The binder covered a largely hydrophobic stretch of β-strands on lipid A 3-O-deacylase from Rhodobacterales, with arginines at one edge and small polar side chains at the other.

Target: MKQTALLGAALSAAMALPAAAQEVTLGLGYSDYHRDAAEDGAMFAVDYLHAPFYERGRLSARFGAALEVQEAGDVFAGVGISGVFDLNNDWFIESSLMPGAYHESSDANDLGSAFEIRTLLAVGKRFHSGKAVSLAFSHKSNASTADDNPGVNSVSLRWHIPLGG

Starting 75-residue minibinder: DDDDDDVEERARELIREADEVIDRSDDPDVAGLIVFILFHLGAFHLNVTGDPDAAIVYFTVGITLLRRLDDEENR

Predicted complex (target, then binder):
């Protein structure tokens, strides 16, 4: 009850902000680890993008956070910056860089470090409702801060939900 | 020291090239697209190719151009 009410209140408060200031993205996709023994599989992602700290013309930038869970149980949580450039006809491109923490479910999915950076590139289309869909390619690595840096690639289909309004 | 000079020189060359494209386009959104591309190239080289010197060049140029856009807005 109290935890559910607090989560409901937090979501409700976020949705009471000015229209389309914040955004949540839900992703479903597939991850391919580069190691032979690694367990490739489905992945689920949630990105939260805060209100833009920069907006000029077609370019906007937001601070954000991401949580990714792999089918095998691997988890990534990061924070960083997402940039969006609006194209014609409600299309857009997005790129983000989110350093964070990674915990593998097994040694086979070890990425060489608990510190990982997610780099993402996506193309999407915004609908009149303010929601959007996008196709994203992402890569996680420790940026060679550890001796072992096998990395993982993911492709996902994402649903963007503006908060507030 | 020589490596630092090379990064700085590469950044200055990219800024000059970006300024030429921005000036030639007569479209205020071109600067925004260039900043977006530079951000992604910086992230890509940092995390995908593992070339931090290249990443620093792209991020430095991107930040420089972004600050110029902010200075124009704040006038």
């Amino acid at each position: 009850m109290k935890q559910t009410a607090l989560l409901g209140a937090a979501l409700s408060a976020a949705m009471a902000l000015p229209a389309a200031a914040q955004e949540v993205t839900l992703g479903l996709g597939y991850s391919d680890y580069h190691r032979d023994a690694a367990e490739d599989g489905a992945m689920f992602a949630v990105d939260y993008l805060h209100a833009p700290f920069y907006e000029r013309g077609r370019l906007s930038a937001r601070f954000g956070a991401a949580l990714e869970v792999q089918e095998a149980g691997d988890v990534f949580a990061g924070v960083g910056i997402s940039g969006v450039f609006d194209l014609n006809n409600d299309w857009f491109i997005e790129s983000s860089l989110m350093p964070g923490a990674y915990h593998e479910s097994s040694d086979a999915n070890d990425l060489g470090s608990a510190f990982e950076i997610r780099t993402l590139l996506a193309v999407g289309k915004r609908f009149h409702s303010g929601k959007a869909v996008s196709l994203a390619f992402s890569h996680k690595s420790n940026a060679s801060t550890a001796d072992d840096n096998p990395g993982v690639n993911s492709v996902s289909l994402r649903w963007h939900i503006p908060l507030g309004g | 020291d020589d490596d630092d000079d090379d990064v700085e020189e590469r950044a200055r060359e990219l800024i000059r090239e970006a300024d030429e494209v921005i000036d030639r386009s007569d479209d205020p959104d071109v600067a925004g697209l260039i900043v977006f591309i530079l951000f992604h190239l910086g992230a890509f080289h940092l995390n995908v190719t593992g070339d931090p010197d290249a990443a620093i060049v792209y991020f430095t140029v991107g930040i420089t151009l972004l600050r110029r856009l902010d200075d124009e807005e704040n006038r």

The binder's second helix lay across the strands, and its third ran beside target Y54 and R56. All structures were modelled, and the effect of each replacement on binding was computed, not measured. Each round altered the binder and was compared with the baseline, the best design up to that point.

## Round 1

L33Y+F59Y ranked far lower than the starting design and gave no reliable binding pose. Binder L33, in helix 2, had rested against target F85, while binder F59, in helix 3, had only grazed target L97. Both tyrosines may have put hydroxyls into nonpolar surroundings.

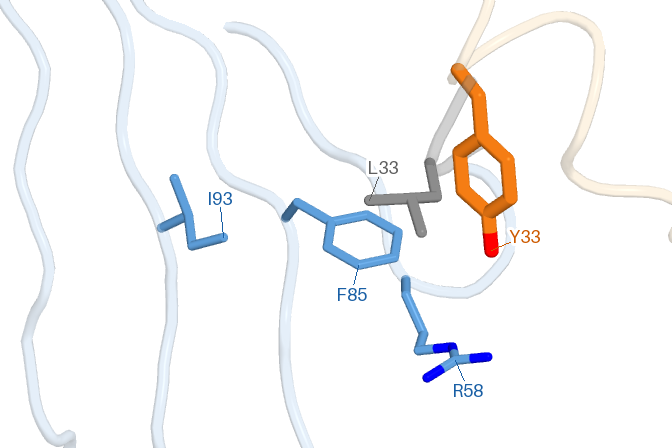
L33Y is shown near target R58, F85 and I93, with the old side chain gray, the new one orange and target residues blue. Dashes in these pictures mark polar contacts in a single prediction; the text follows the consensus of the predictions, so the two can differ.

## Round 2

F36Q+L69M was predicted to be strongly deleterious, and the complex could not be modelled with confidence. Binder F36 had lain on target L59, G83, V84, F85 and I93 to S95, a broad patch that a polar glutamine would probably cover poorly. Binder L69, in helix 3, had packed against target R56.

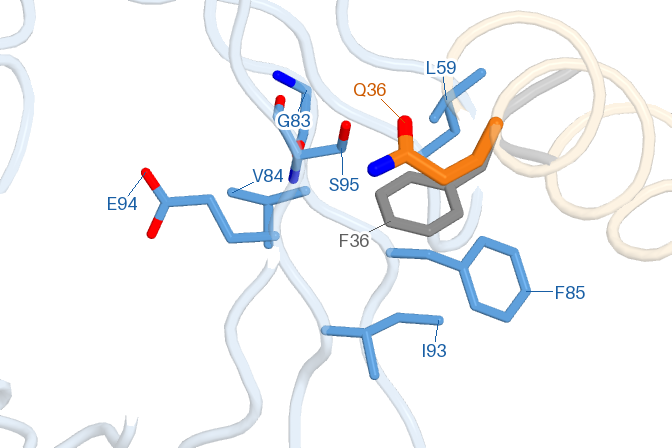
F36Q, overlaid on the earlier pose, is shown with target L59, G83, F85 and I93.

## Round 3

Predicted affinity was much lower for L33M+V48L, whose placement was uncertain. The original helix 2 residues had touched target F85 and H139, respectively. Both positions stayed hydrophobic, which suggested that shape mattered at one or both.

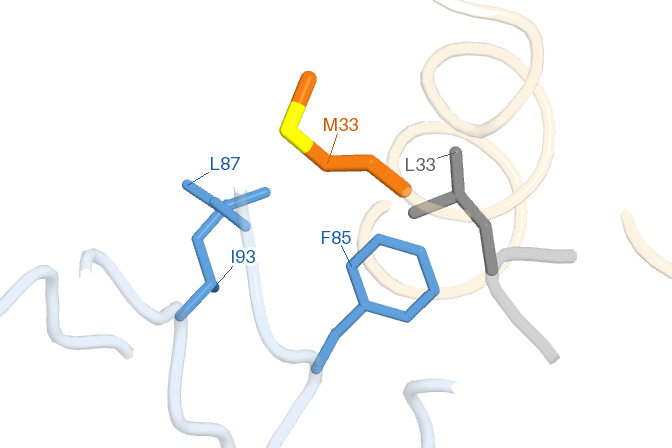
L33M is shown beside target F85, L87 and I93.

## Round 4

L33Y+L69K came out far behind in the prediction, without a dependable pose. Besides replacing the leucine on target F85, it put a positive charge where the binder had met target R56, so repulsion may have contributed.

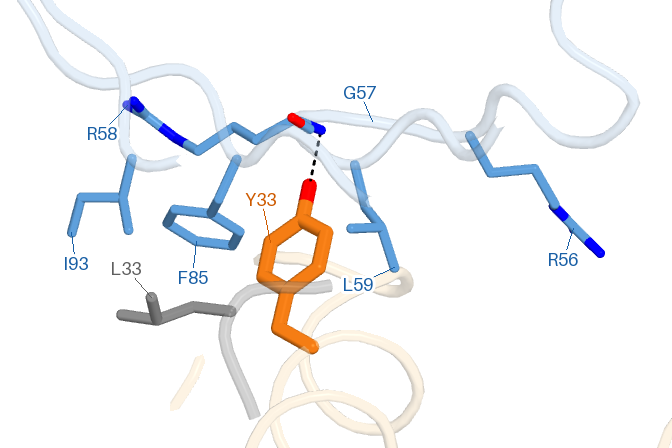
L33Y is shown with target R58, L59, F85 and I93.

## Round 5

D29V+E73P was predicted to impair binding severely, and no trustworthy pose emerged. Binder D29, in helix 2, had formed a salt bridge with target R58 and a hydrogen bond to its backbone, which a valine side chain cannot do. Binder E73 had only brushed target R56, but proline could have disrupted the end of helix 3.

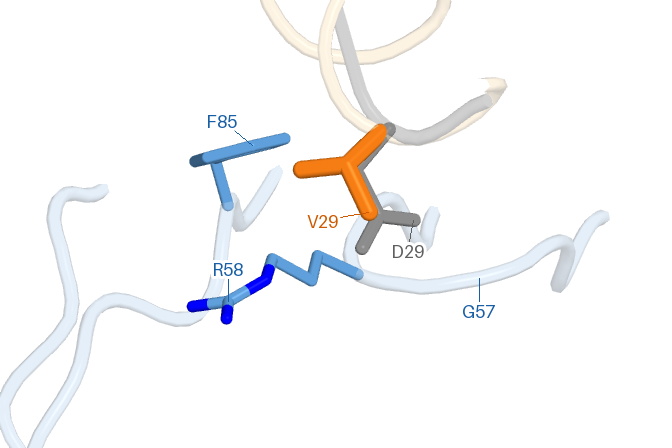
D29V, superimposed on the earlier pose, is shown near target G57, R58 and F85.

## Round 6

F36I+F39L ranked far lower, with no convincing complex. The two binder rings had covered adjoining patches, F36 around target G83 and F39 over target I81 and S95 to L97. Smaller aliphatic side chains probably filled this surface less well.

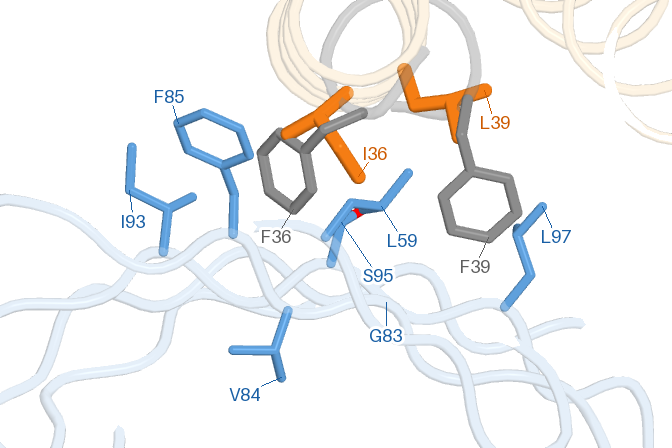
F36I+F39L is shown against target G83, F85, S95 and L97.

## Round 7

L66Q+L69W was predicted to improve binding and became the baseline. Binder Q66 packed on target Y54, as the leucine had. Binder W69 kept the packing and backbone hydrogen bond with target R56 and also reached target L59. Binder D70 gained a hydrogen bond to Y54 and a salt bridge to R56, while binder E72 lost its bridge to that arginine. The larger ring may have reseated helix 3, although neither replacement was tested alone.

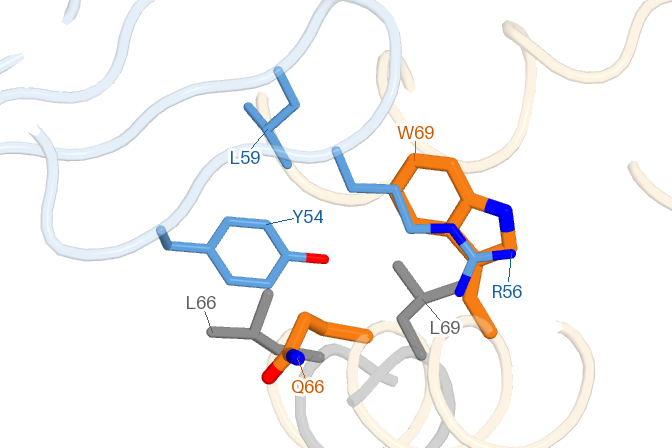
L66Q+L69W is shown with target Y54, R56 and L59.

## Round 8

D29E+F59I was predicted to be neutral and was not kept. Binder E29 lost the salt bridge to target R58 but hydrogen-bonded to its backbone and packed on target G57 and R58. Binder I59 made no steady contact, and binder F39 lost its packing on target S95 and S96. Gains and losses may have cancelled.

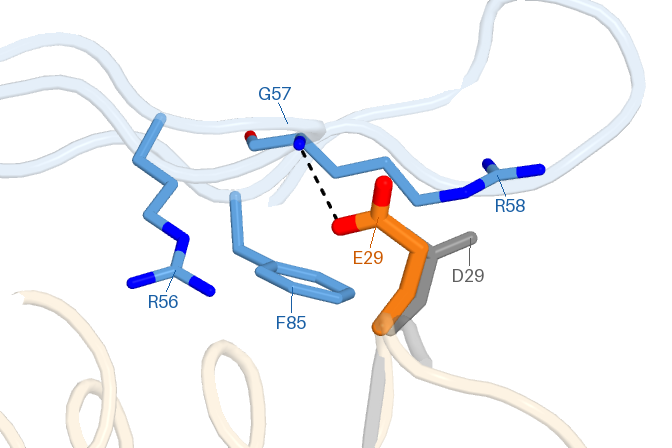
D29E is shown beside target R56, G57 and R58.

## Round 9

For L33R+N47H, predicted affinity was far lower and the pose unreliable. Arginine brought charge to the contact with target F85. Binder N47, in helix 2, had hydrogen-bonded to target T119 and S141 and to the backbone of I117 and H139, a network that a histidine ring might not fit.

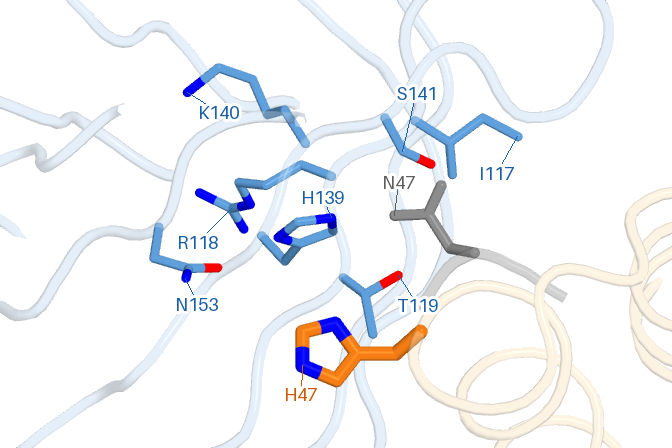
N47H is shown among target I117, T119, H139 and S141.

## Round 10

L33E+E73Q also ranked much lower and could not be placed confidently. Glutamate put a charge where leucine had met target F85, and glutamine removed the charge behind the baseline's salt bridge from binder E73 to target R56. Either could have been costly.

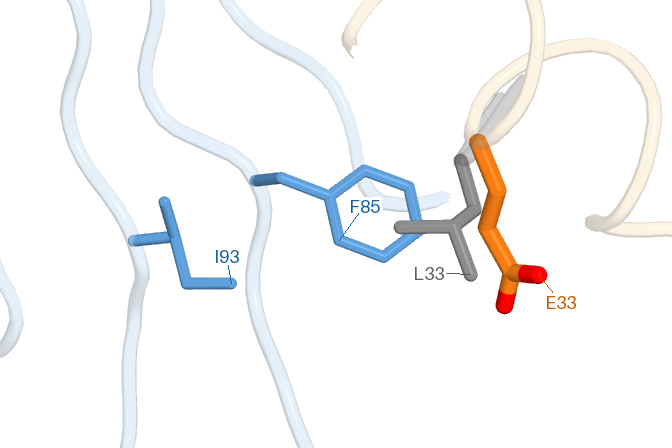
L33E is shown next to target F85 and I93.

## Round 11

G32S+L33M was predicted to be highly deleterious. Binder G32, in helix 2, had scarcely touched target L59 and F85, whereas S32 and M33 both packed on F85. Binder D70 lost its packing on target Y54. These small shifts did not explain so large a drop.

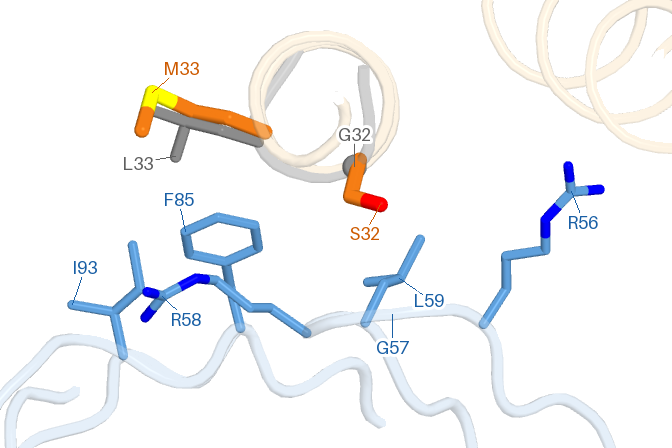
G32S+L33M is shown near target L59, F85 and I93.

## Round 12

V48L+E73T fell far behind the baseline in the prediction. Binder L48 still touched target H139, while binder T73 exchanged packing and a salt bridge with target R56 for a hydrogen bond. The lost charge may have mattered, but V48L had also accompanied a large drop in round 3.

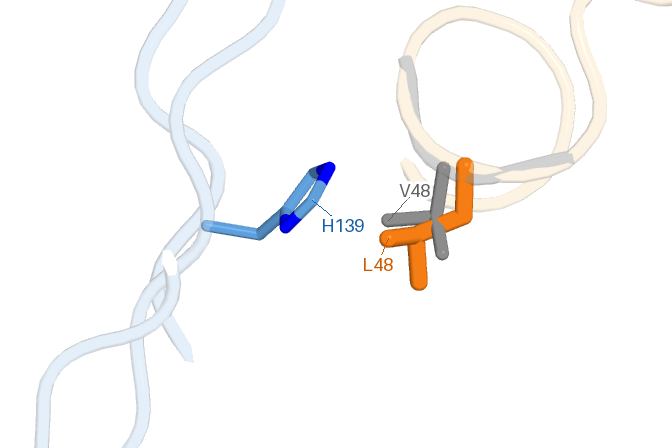
V48L is shown against target H139.

## Round 13

L33Q+F36Y was predicted to impair binding greatly and yielded no credible pose. Both replacements added polar groups to the binder's nonpolar contact around target F85, where hydrogen-bonding partners may have been lacking.

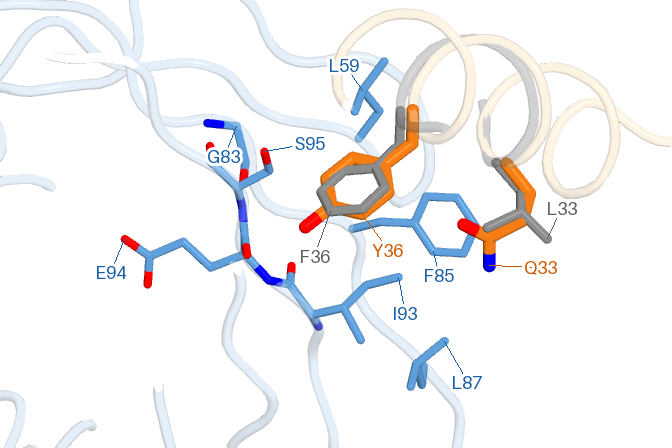
L33Q+F36Y, laid onto the earlier pose, is shown with target L59, G83, F85 and I93.

## Round 14

A43F+N47L ranked far below the baseline, its position unresolved. Binder A43 had fitted against target L97, perhaps leaving no room for a ring. Leucine at 47 could not supply the side-chain hydrogen bonds to target T119 and S141.

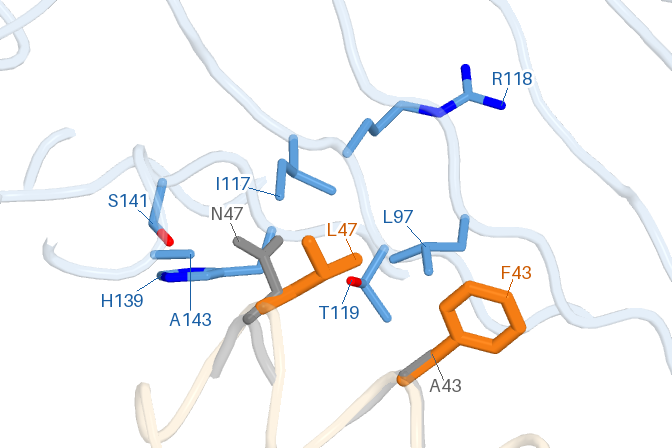
A43F+N47L, overlaid on the earlier pose, is shown with target L97, I117, T119 and S141.

## Round 15

F36W+D70V gave much lower predicted affinity and an uncertain complex. Tryptophan may have been too large for the patch around target G83, and valine could not reproduce the hydrogen bond to target Y54 or the salt bridge to target R56.

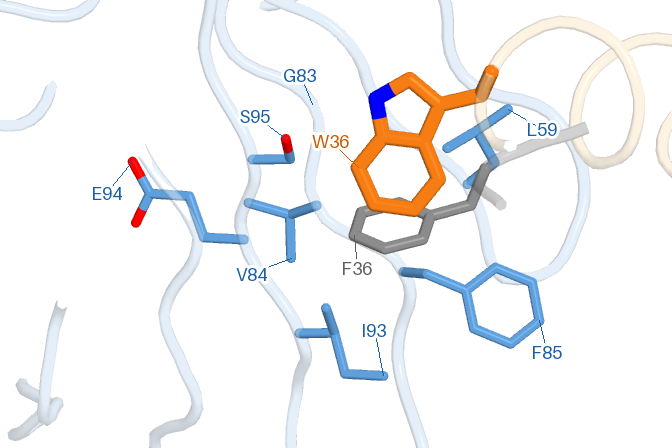
F36W is shown over target L59, G83, F85 and I93.

## Round 16

R24G+W69Y came out far behind in the prediction. Binder Y69 kept the backbone hydrogen bond to target R56 but lost the packing on R56 and L59. Binder position 24 made no steady target contact before or after, although glycine could have destabilized helix 1.

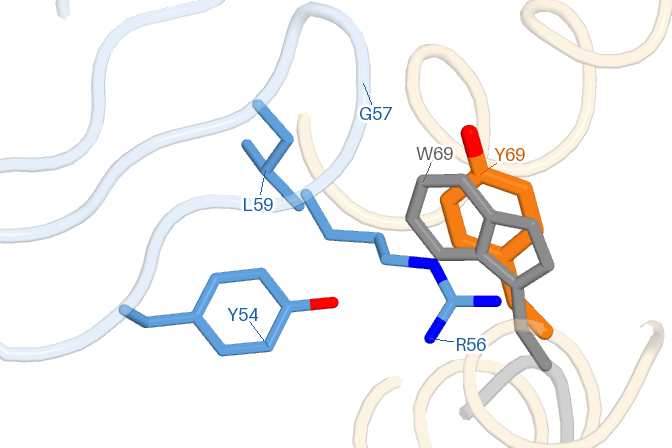
W69Y is shown near target Y54, R56 and L59.

## Round 17

D1S+N74D was predicted to be beneficial and was carried forward. Neither position, one near each end of the binder, contacted the target steadily before or after. Binder D70, however, gained packing and a backbone hydrogen bond with target R56. Added negative charge on helix 3 may have favored that arginine, but the contacts established no direct cause.

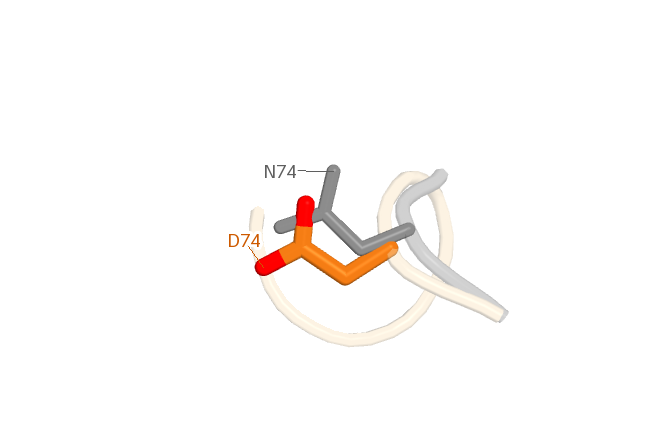
N74D is shown with no target residue close enough to be drawn.

## Round 18

I22R+N47D ranked higher and became the baseline. Binder position 22, in helix 1, remained without steady target contact. Binder D47 kept the hydrogen bonds to target T119 and S141, added packing on T119, and bonded to the backbone of those two residues instead of target I117 and H139. Binder L46 gained packing on I117, while binder W69 lost its packing on target R56 and L59, and binder D70 its backbone bond to R56. Aspartate, shaped like asparagine but a stronger hydrogen-bond acceptor, may have suited this site better, though its effect was not separated from that of I22R.

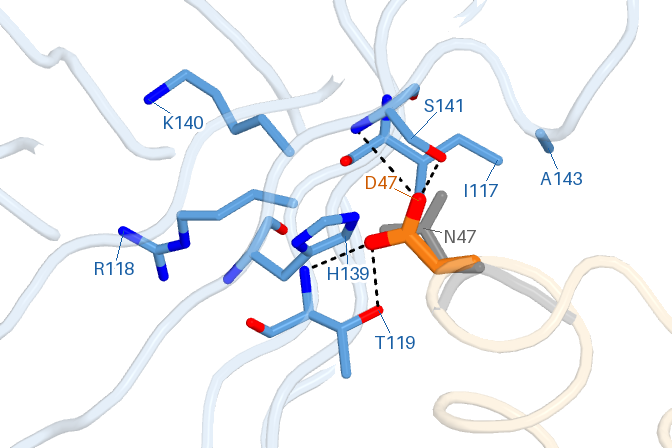
N47D is shown among target I117, T119, H139 and S141.

## The resulting design

The best design carried D1S+I22R+N47D+L66Q+L69W+N74D. It ranked far higher than the start and had a confidently predicted interface.

Final sequence: SDDDDDVEERARELIREADEVRDRSDDPDVAGLIVFILFHLGAFHLDVTGDPDAAIVYFTVGITLQRRWDDEEDR

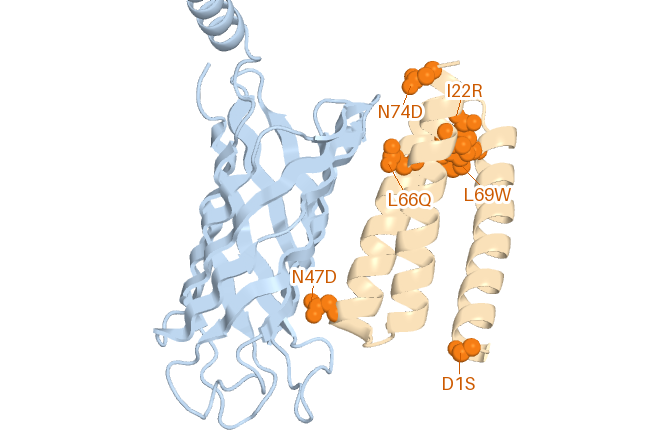
The final complex is shown with the target pale blue, the binder pale orange and side chains that differ from the start as orange spheres.

Because replacements came in pairs, preferences at single positions remained inferences. The predictions favored a closely fitted hydrophobic face on binder helix 2: L33 on target F85, V35 on L59, F36 around G83, F39 over S95 and S96, a small A43 on L97, and V48 on H139. Every variant that changed binder position 33 or 36 ranked far lower, even with similar side chains.

Polar contacts accompanied this face, with binder H40 bonded to target S95 and a short hydrogen-bonding side chain at 47, aspartate in the best design, meeting target T119 and S141. The target's arginines paired with binder acids, R58 with D29 and R56 with D70, E73 and, in the final model, D74. Binder Q66 and W69 belonged to a favored pair near target Y54 and R56, although the tryptophan's packing did not persist. The predictions argued against adding polarity to the hydrophobic patch, resizing its side chains, placing bulky residues at 47 or removing the acids facing the arginines.